Scientist: The target is a C_GCAxxG_C_C family protein from Muribaculaceae, with this sequence: MENMKYTLDQRVERARQLRAQGYNCAQCLLLSFDDIIEGDSRLLADISHGFGSGLGASGEICGAVTGSAMVLGLVHKDLPRPELYRHVREAVTAFDNLEGYTDCRDLKKEGGKPCIDLITDAVALLHNRLSAQDA

The starting nanobody, numbered sequentially along its chain, is: QVQLVESGGRLVQTGGSLRLSCAASGDTFSIIRIGWFRQAPGKEREFVAAIWIADGKTYYADSVAGRFTISRDNAKNTVALQMNSLKPEDTAIYYCAALASVSSRRRELYWGQGTQVTVSS

Here is the predicted structure of the unmutated complex.
């Protein structure tokens, strides 16, 4: 069971603070779960850096989604692959159902949410998923 | 399939207010986001405001922020755009638009036929 130390509001605020410091969406997502993921924060920031703007600004999958997958991989490192993949698929599906798209190029279309709101939405979705699993 | 019908467009004076309405019907459960775009004569269609159905969050174009308010009545499947402090540059055909899920990971953007708003000097 994950031993979460942040409330939802604290985690969202941490993601906003990371964004204000210049971190990209994948970095913000991953590092806002630093209370429950293992690993050196500098290494985690470096690894996630290339996932911004849909994989190095290619417009592919949103960094808030890949950041969620990174958190799940670290939190569930002892699960069999099919079970880890189920958690990731469910997280991807939840984001897709909320936002309408998963790719950065589609999410940035006119009328889309600002990136900070996509990040905080993904943080909340993942936080609530992990909280429900603790129950 | 989603059908959208706008109403409420008319002539108003600068500084006036107007409320547009959009009634959604058909597969309304599939709607992810619904909102308003507008097109002035000789210009491209532009975003005005939107509301996401699942979380209720609203977003506005910079040109209308603080003057327009989008709201939703879940019971009636309607979305409204309250437009205050209207300016001549707000003159346009206003279109209701809905982003809907049509199948797994497939999305479609549905459009109403538009309602004319004219703001006189």

Colleague: Every structure and binding effect here is inferred by computation rather than observed.

Scientist: The first step makes D55F and L99K. The binder's Asp55, in CDR2, lies against the target's Leu98 and forms a salt bridge with Lys113, though it sits near the like-charged Asp121. Its Leu99, in CDR3, rests on the target's Tyr101. What happens?

Colleague: A large predicted loss, with no reliable binding pose, so the starting design remains our reference. Removing a salt bridge and putting charge on a hydrophobic contact could each be costly.

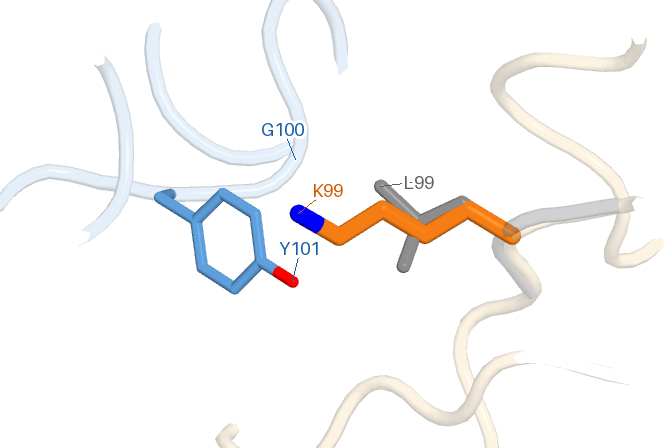
L99K near the target's Gly100 and Tyr101, with the variant overlaid on the earlier pose; close-ups show old side chains gray, new ones orange and target residues blue. These views use one predicted model apiece and draw its polar contacts as dashes; the text counts only contacts that most of the models share.

Scientist: Next come Y59W, R105H and R107K. Tyr59, in CDR2, lies along the target's Lys113, Pro114 and Asp117, hydrogen-bonding to the last. In CDR3, Arg105 only grazes the target, while Arg107 pairs with its Asp96, hydrogen-bonds to the Asp96 and Gly100 backbones, and leans on Gly100 and Tyr101.

Colleague: The calculation strongly disfavors this set and finds no dependable pose. Tryptophan is bulkier and lacks tyrosine's hydroxyl, which may matter, but the substitutions cannot be separated.

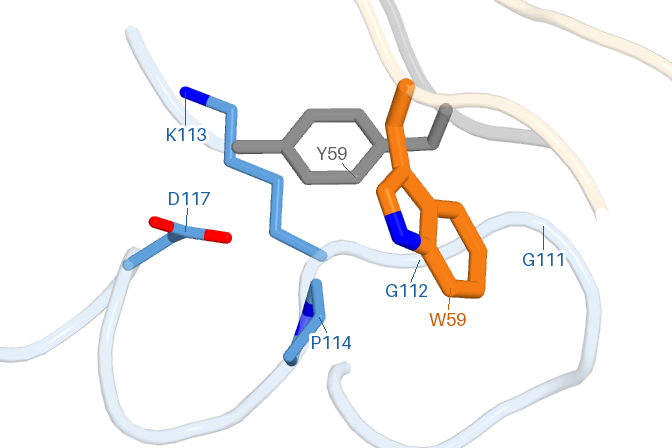
Y59W beside the target's Lys113, Pro114 and Asp117.

Scientist: What about I32Q, A54H and R107H? Ile32, in CDR1, touches the target's Gly100; Ala54, in CDR2, hardly reaches its Leu98; and Arg107 holds its Asp96.

Colleague: That scores far below the reference, again without a trustworthy pose. Histidine is shorter than arginine and mostly neutral, so it may fail to keep the salt bridge.

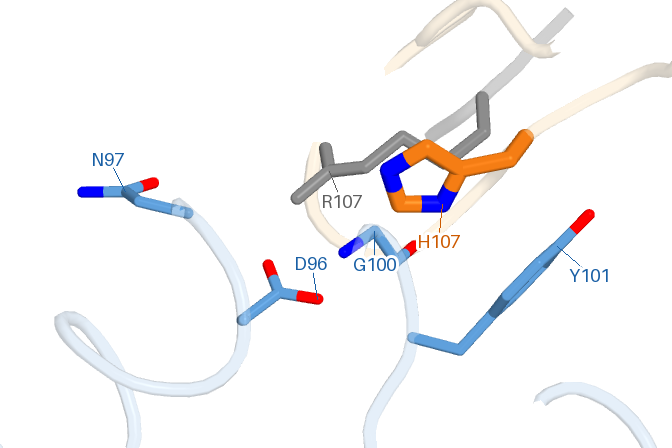
R107H near the target's Asp96, Gly100 and Tyr101.

Scientist: And A54L alone, at the alanine that just brushes the target's Leu98?

Colleague: A predicted gain, and it becomes the reference. Leu54 settles against the target's Asn97 and Leu98, probably covering surface that a methyl group could not reach.

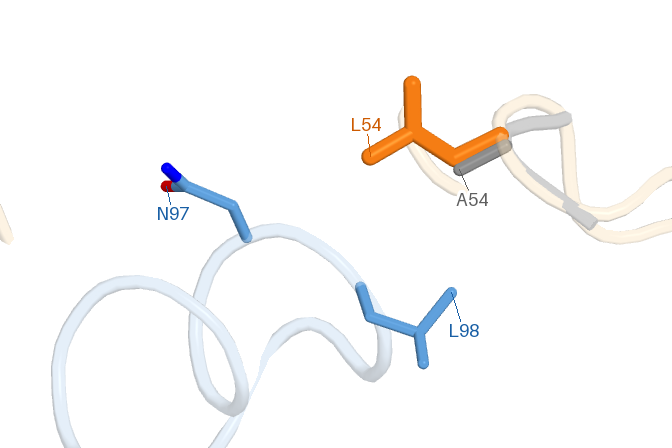
A54L beside the target's Asn97 and Leu98.

Scientist: Building on that, take W52F, S104P and L109D. Trp52, in CDR2, lies on the target's Gly112 and Lys113. In CDR3, Ser104 skims the target's Asp96, and Leu109 makes no lasting contact.

Colleague: Together they are expected to help, and all are carried forward. Phe52 keeps the old contacts and adds the target's Glu99, while the binder's Arg33 now nestles against Gly111. The smaller ring may fit better. Pro104 and Asp109 gain no contacts, though indirect effects are possible.

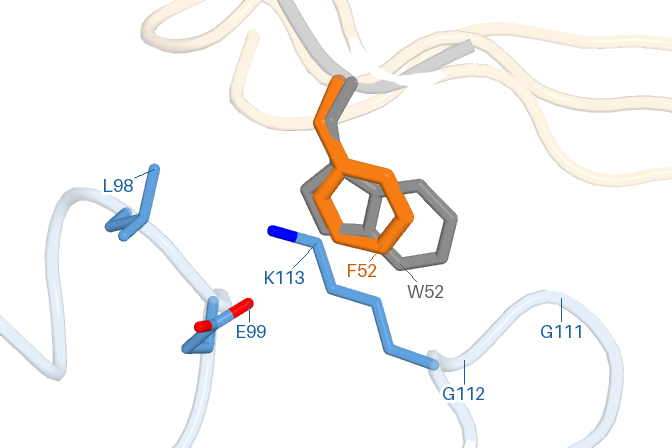
W52F among the target's Glu99, Gly112 and Lys113.

Scientist: Suppose F52W, L54A and D109L restore the original residues, keeping Pro104. That replaces the ring on the target's Glu99, Gly112 and Lys113, the leucine on its Asn97 and Leu98, and a noncontacting aspartate.

Colleague: The result is a large predicted loss. Tryptophan touches the same residues as phenylalanine, Glu99 included, so that contact cannot explain the difference. Ala54 lets go of Asn97 and most of Leu98, and the binder's Arg33 loses its packing on Gly111. The shortened side chain at 54 likely contributes, given its effect alone.

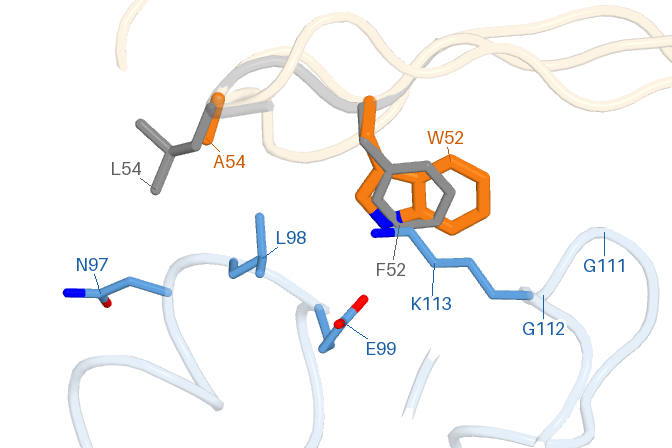
F52W and L54A near the target's Asn97, Leu98, Glu99 and Lys113.

Scientist: How do A50V and L99F fare? Ala50, in CDR2, is only just in reach of the target's Gly111, and Leu99 rests on its Tyr101.

Colleague: They are predicted to be harmful. Val50 does press on Gly111, but the binder's Arg33 stops doing so, Phe99 scarcely meets Tyr101, and the binder's Lys57 nears the target's like-charged Lys113. The added bulk may disturb existing packing.

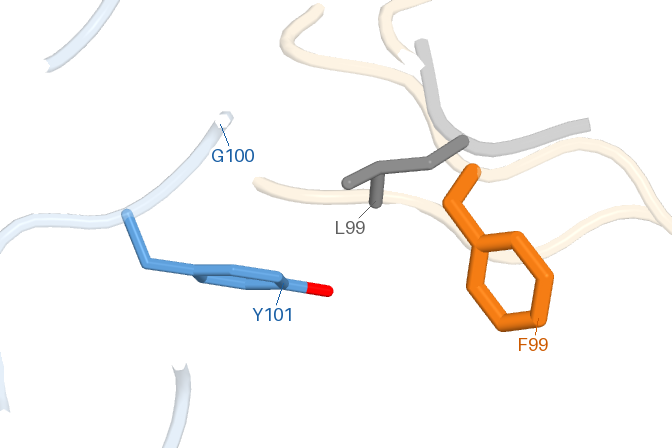
L99F beside the target's Gly100 and Tyr101.

Scientist: Now F52V with R107K. Phe52 covers the target's Glu99, Gly112 and Lys113; Arg107 engages its Asp96, Gly100 and Tyr101.

Colleague: This pair scores far below the reference and yields no reliable pose. Valine may be too short to replace the ring, though lysine's share is unresolved.

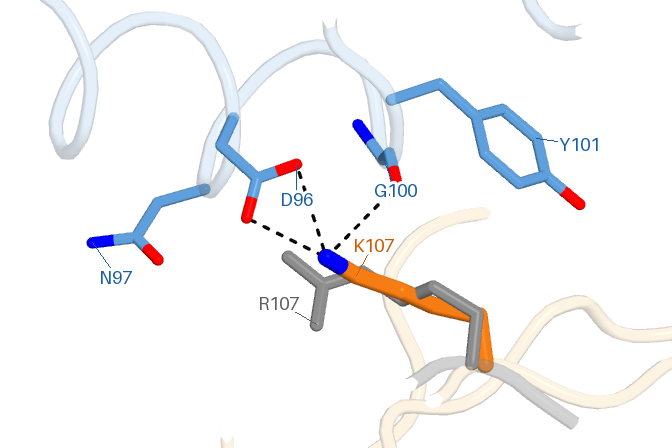
R107K near the target's Asp96, Gly100 and Tyr101.

Scientist: What of F52L and L54M, changing that same ring and the leucine against the target's Asn97 and Leu98?

Colleague: They are strongly disfavored, and the placement becomes uncertain. Both positions stay hydrophobic, which suggests that shape matters too.

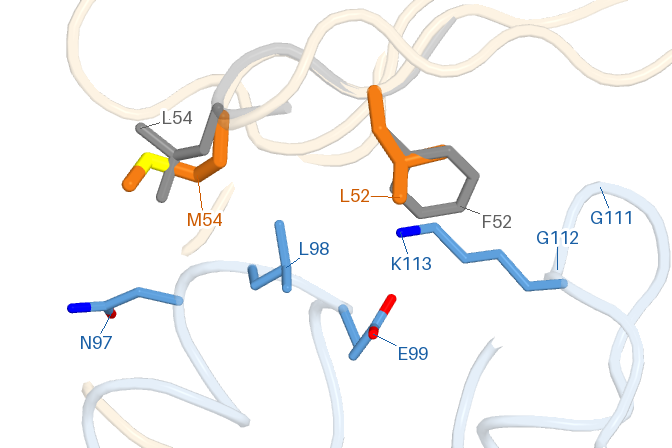
F52L and L54M, overlaid on the earlier pose, near the target's Asn97, Leu98, Glu99 and Lys113.

Scientist: And F52L with I32L, where Phe52 meets the target's Lys113 and Ile32 its Gly100?

Colleague: Another large predicted loss with no convincing pose. The shared substitution is F52L, so I suspect the missing flat ring, which can lie close against a glycine and a lysine's aliphatic chain.

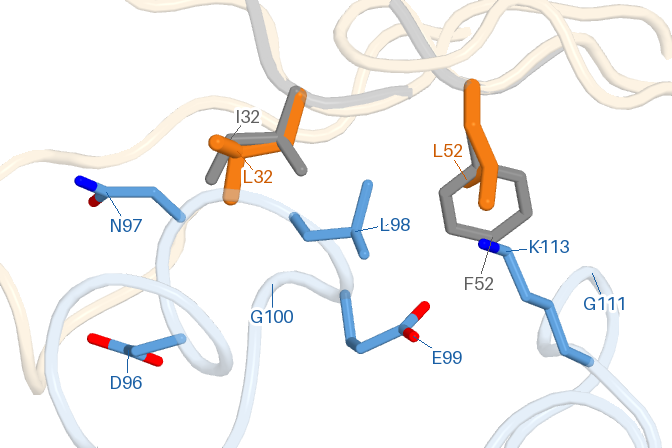
F52L and I32L, overlaid on the earlier pose, near the target's Glu99, Gly100 and Lys113.

Scientist: The next step combines I32H and R107K. Ile32 touches the target's Gly100, and Arg107 forms the salt bridge with its Asp96.

Colleague: The calculation favors this pair, making it the new reference. His32 keeps Gly100, leans on the target's Asn97 and hydrogen-bonds to its backbone. Lys107 preserves arginine's contacts. The binder's Leu99 also reaches Gly100, although its Lys57 approaches the target's Lys113. The new hydrogen bond plausibly helps, but neither substitution is isolated. Lysine appears acceptable at 107, shifting suspicion to its partners in the earlier steps.

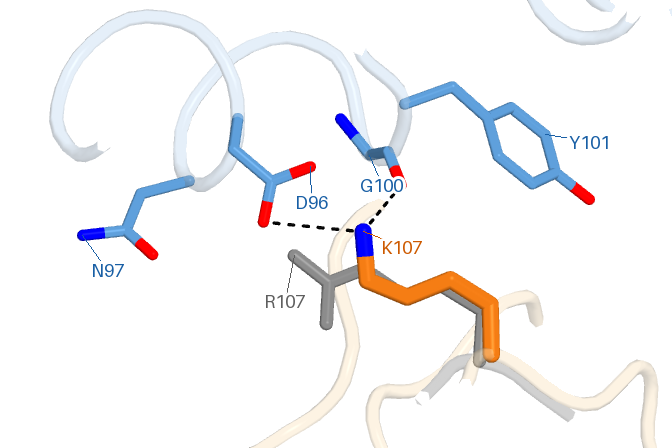
R107K with the target's Asp96, Asn97, Gly100 and Tyr101.

Scientist: Then A50S and Y59K? Ala50 grazes the target's Gly111, and Tyr59 spans its Lys113, Pro114 and Asp117.

Colleague: They are expected to hurt badly. Ser50 hydrogen-bonds to the Gly111 backbone, and Lys59 pairs with Asp117 while keeping Pro114. But position 59 loses Lys113, which the binder's Lys57 now touches, and Arg33 loses its packing on Gly111. The new polar bonds apparently cannot replace the ring's broad contact.

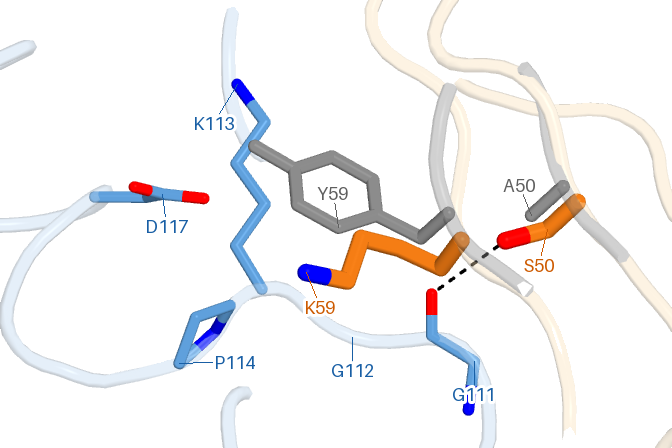
Y59K and A50S near the target's Gly111, Lys113, Pro114 and Asp117.

Scientist: Consider F52R and Y59F. Both old rings touch the target's Lys113, and Tyr59 hydrogen-bonds to its Asp117.

Colleague: The variant scores far below the reference, with no credible pose. Arginine would bring positive charge near Lys113, and phenylalanine cannot make the hydrogen bond; either could be responsible.

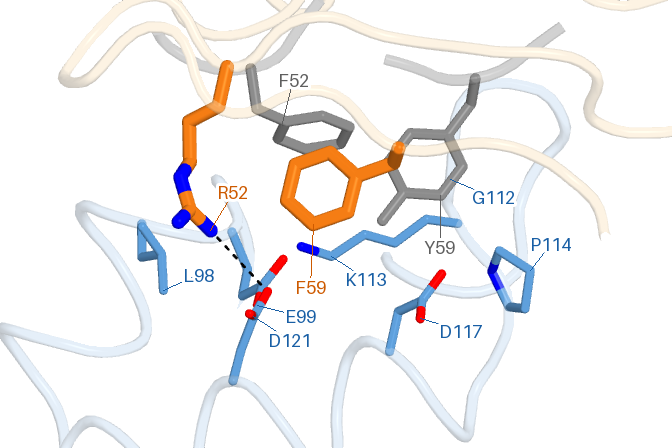
F52R and Y59F near the target's Glu99, Lys113, Pro114 and Asp117.

Scientist: What about F52L, L54V and D55N? These CDR2 residues cover the target's Asn97 through Glu99, Gly112 and Lys113, with Asp55 supplying a salt bridge.

Colleague: A large loss is predicted, and no pose is dependable. Asparagine would relieve repulsion from the target's Asp121 but surrender the Lys113 salt bridge. With the ring gone and position 54 shortened too, its own effect is unknown.

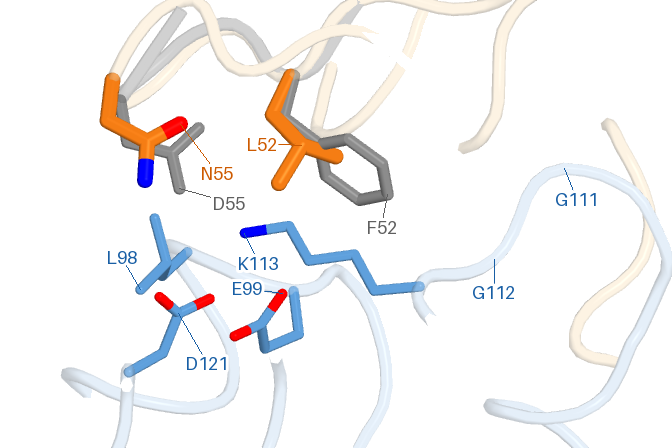
F52L and D55N, overlaid on the earlier pose, near the target's Leu98, Lys113 and Asp121.

Scientist: And H32N with F52E? His32 hydrogen-bonds to the target's Asn97 backbone, and Phe52 lies between its Glu99 and Lys113.

Colleague: This is strongly disfavored, again without a settled pose. Glutamate might pair with Lys113, but would sit near the acidic Glu99. Like every nonaromatic replacement at 52, it comes with another substitution, so the case for a ring remains an inference.

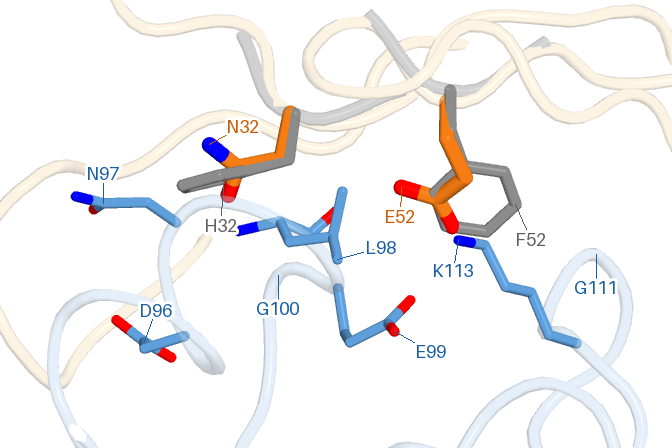
F52E and H32N, overlaid on the earlier pose, near the target's Asn97, Glu99, Gly100 and Lys113.

Scientist: What does Y59Q do alone, replacing the tyrosine on the target's Lys113, Pro114 and Asp117?

Colleague: It is predicted to be harmful. Gln59 touches Gly112 and Lys113 but gives up Pro114 and the Asp117 hydrogen bond. The binder's Lys57 moves against Lys113, and its Arg33 loses packing on Gly111. Tyrosine probably suits this site by offering both a ring and a well-placed hydroxyl.

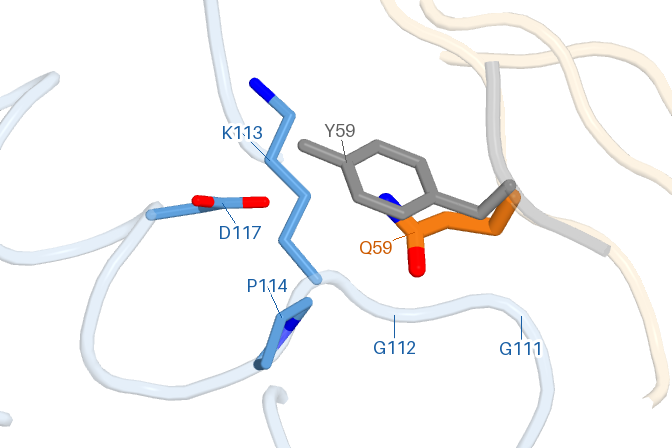
Y59Q near the target's Gly112, Lys113, Pro114 and Asp117.

Scientist: Which design comes out best overall?

Colleague: The one carrying I32H, W52F, A54L, S104P, R107K and L109D, which scores far above the start and has a confidently predicted interface: QVQLVESGGRLVQTGGSLRLSCAASGDTFSIHRIGWFRQAPGKEREFVAAIFILDGKTYYADSVAGRFTISRDNAKNTVALQMNSLKPEDTAIYYCAALASVSPRRKEDYWGQGTQVTVSS

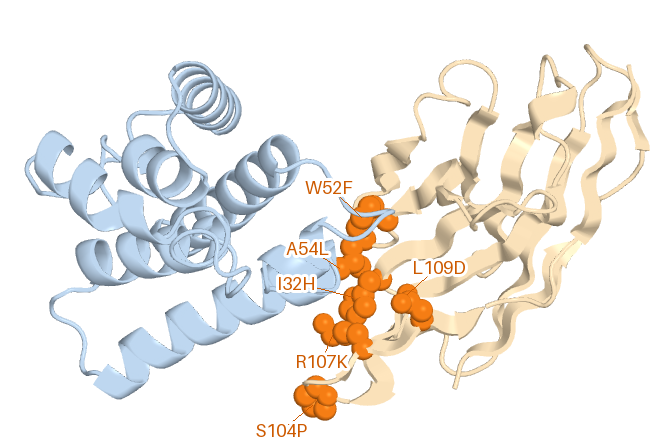
The final complex, with the target pale blue, the binder pale orange and side chains that differ from the start as orange spheres.

Scientist: So what does this target want from a binder?

Colleague: The predictions favor an aromatic ring at binder position 52, phenylalanine in the best design, against the target's Gly112 and Lys113. They favor tyrosine at 59 for Pro114 and Asp117, and leucine at 54 over Asn97 and Leu98. Histidine at 32 can reach the Asn97 backbone, leucine at 99 fits Tyr101, and lysine or arginine at 107 answers Asp96. The best design also retains its Arg33 and framework Phe47 on the target's Gly111, with its Asp55 and Lys57 paired to Lys113 and Asp121, respectively.

The calculations argue against dropping the ring at 52, replacing Tyr59 or shrinking Leu54 to alanine, and more tentatively against enlarging Ala50 or changing Leu99. Extra polar bonds are not expected to pay when they come at the cost of close packing.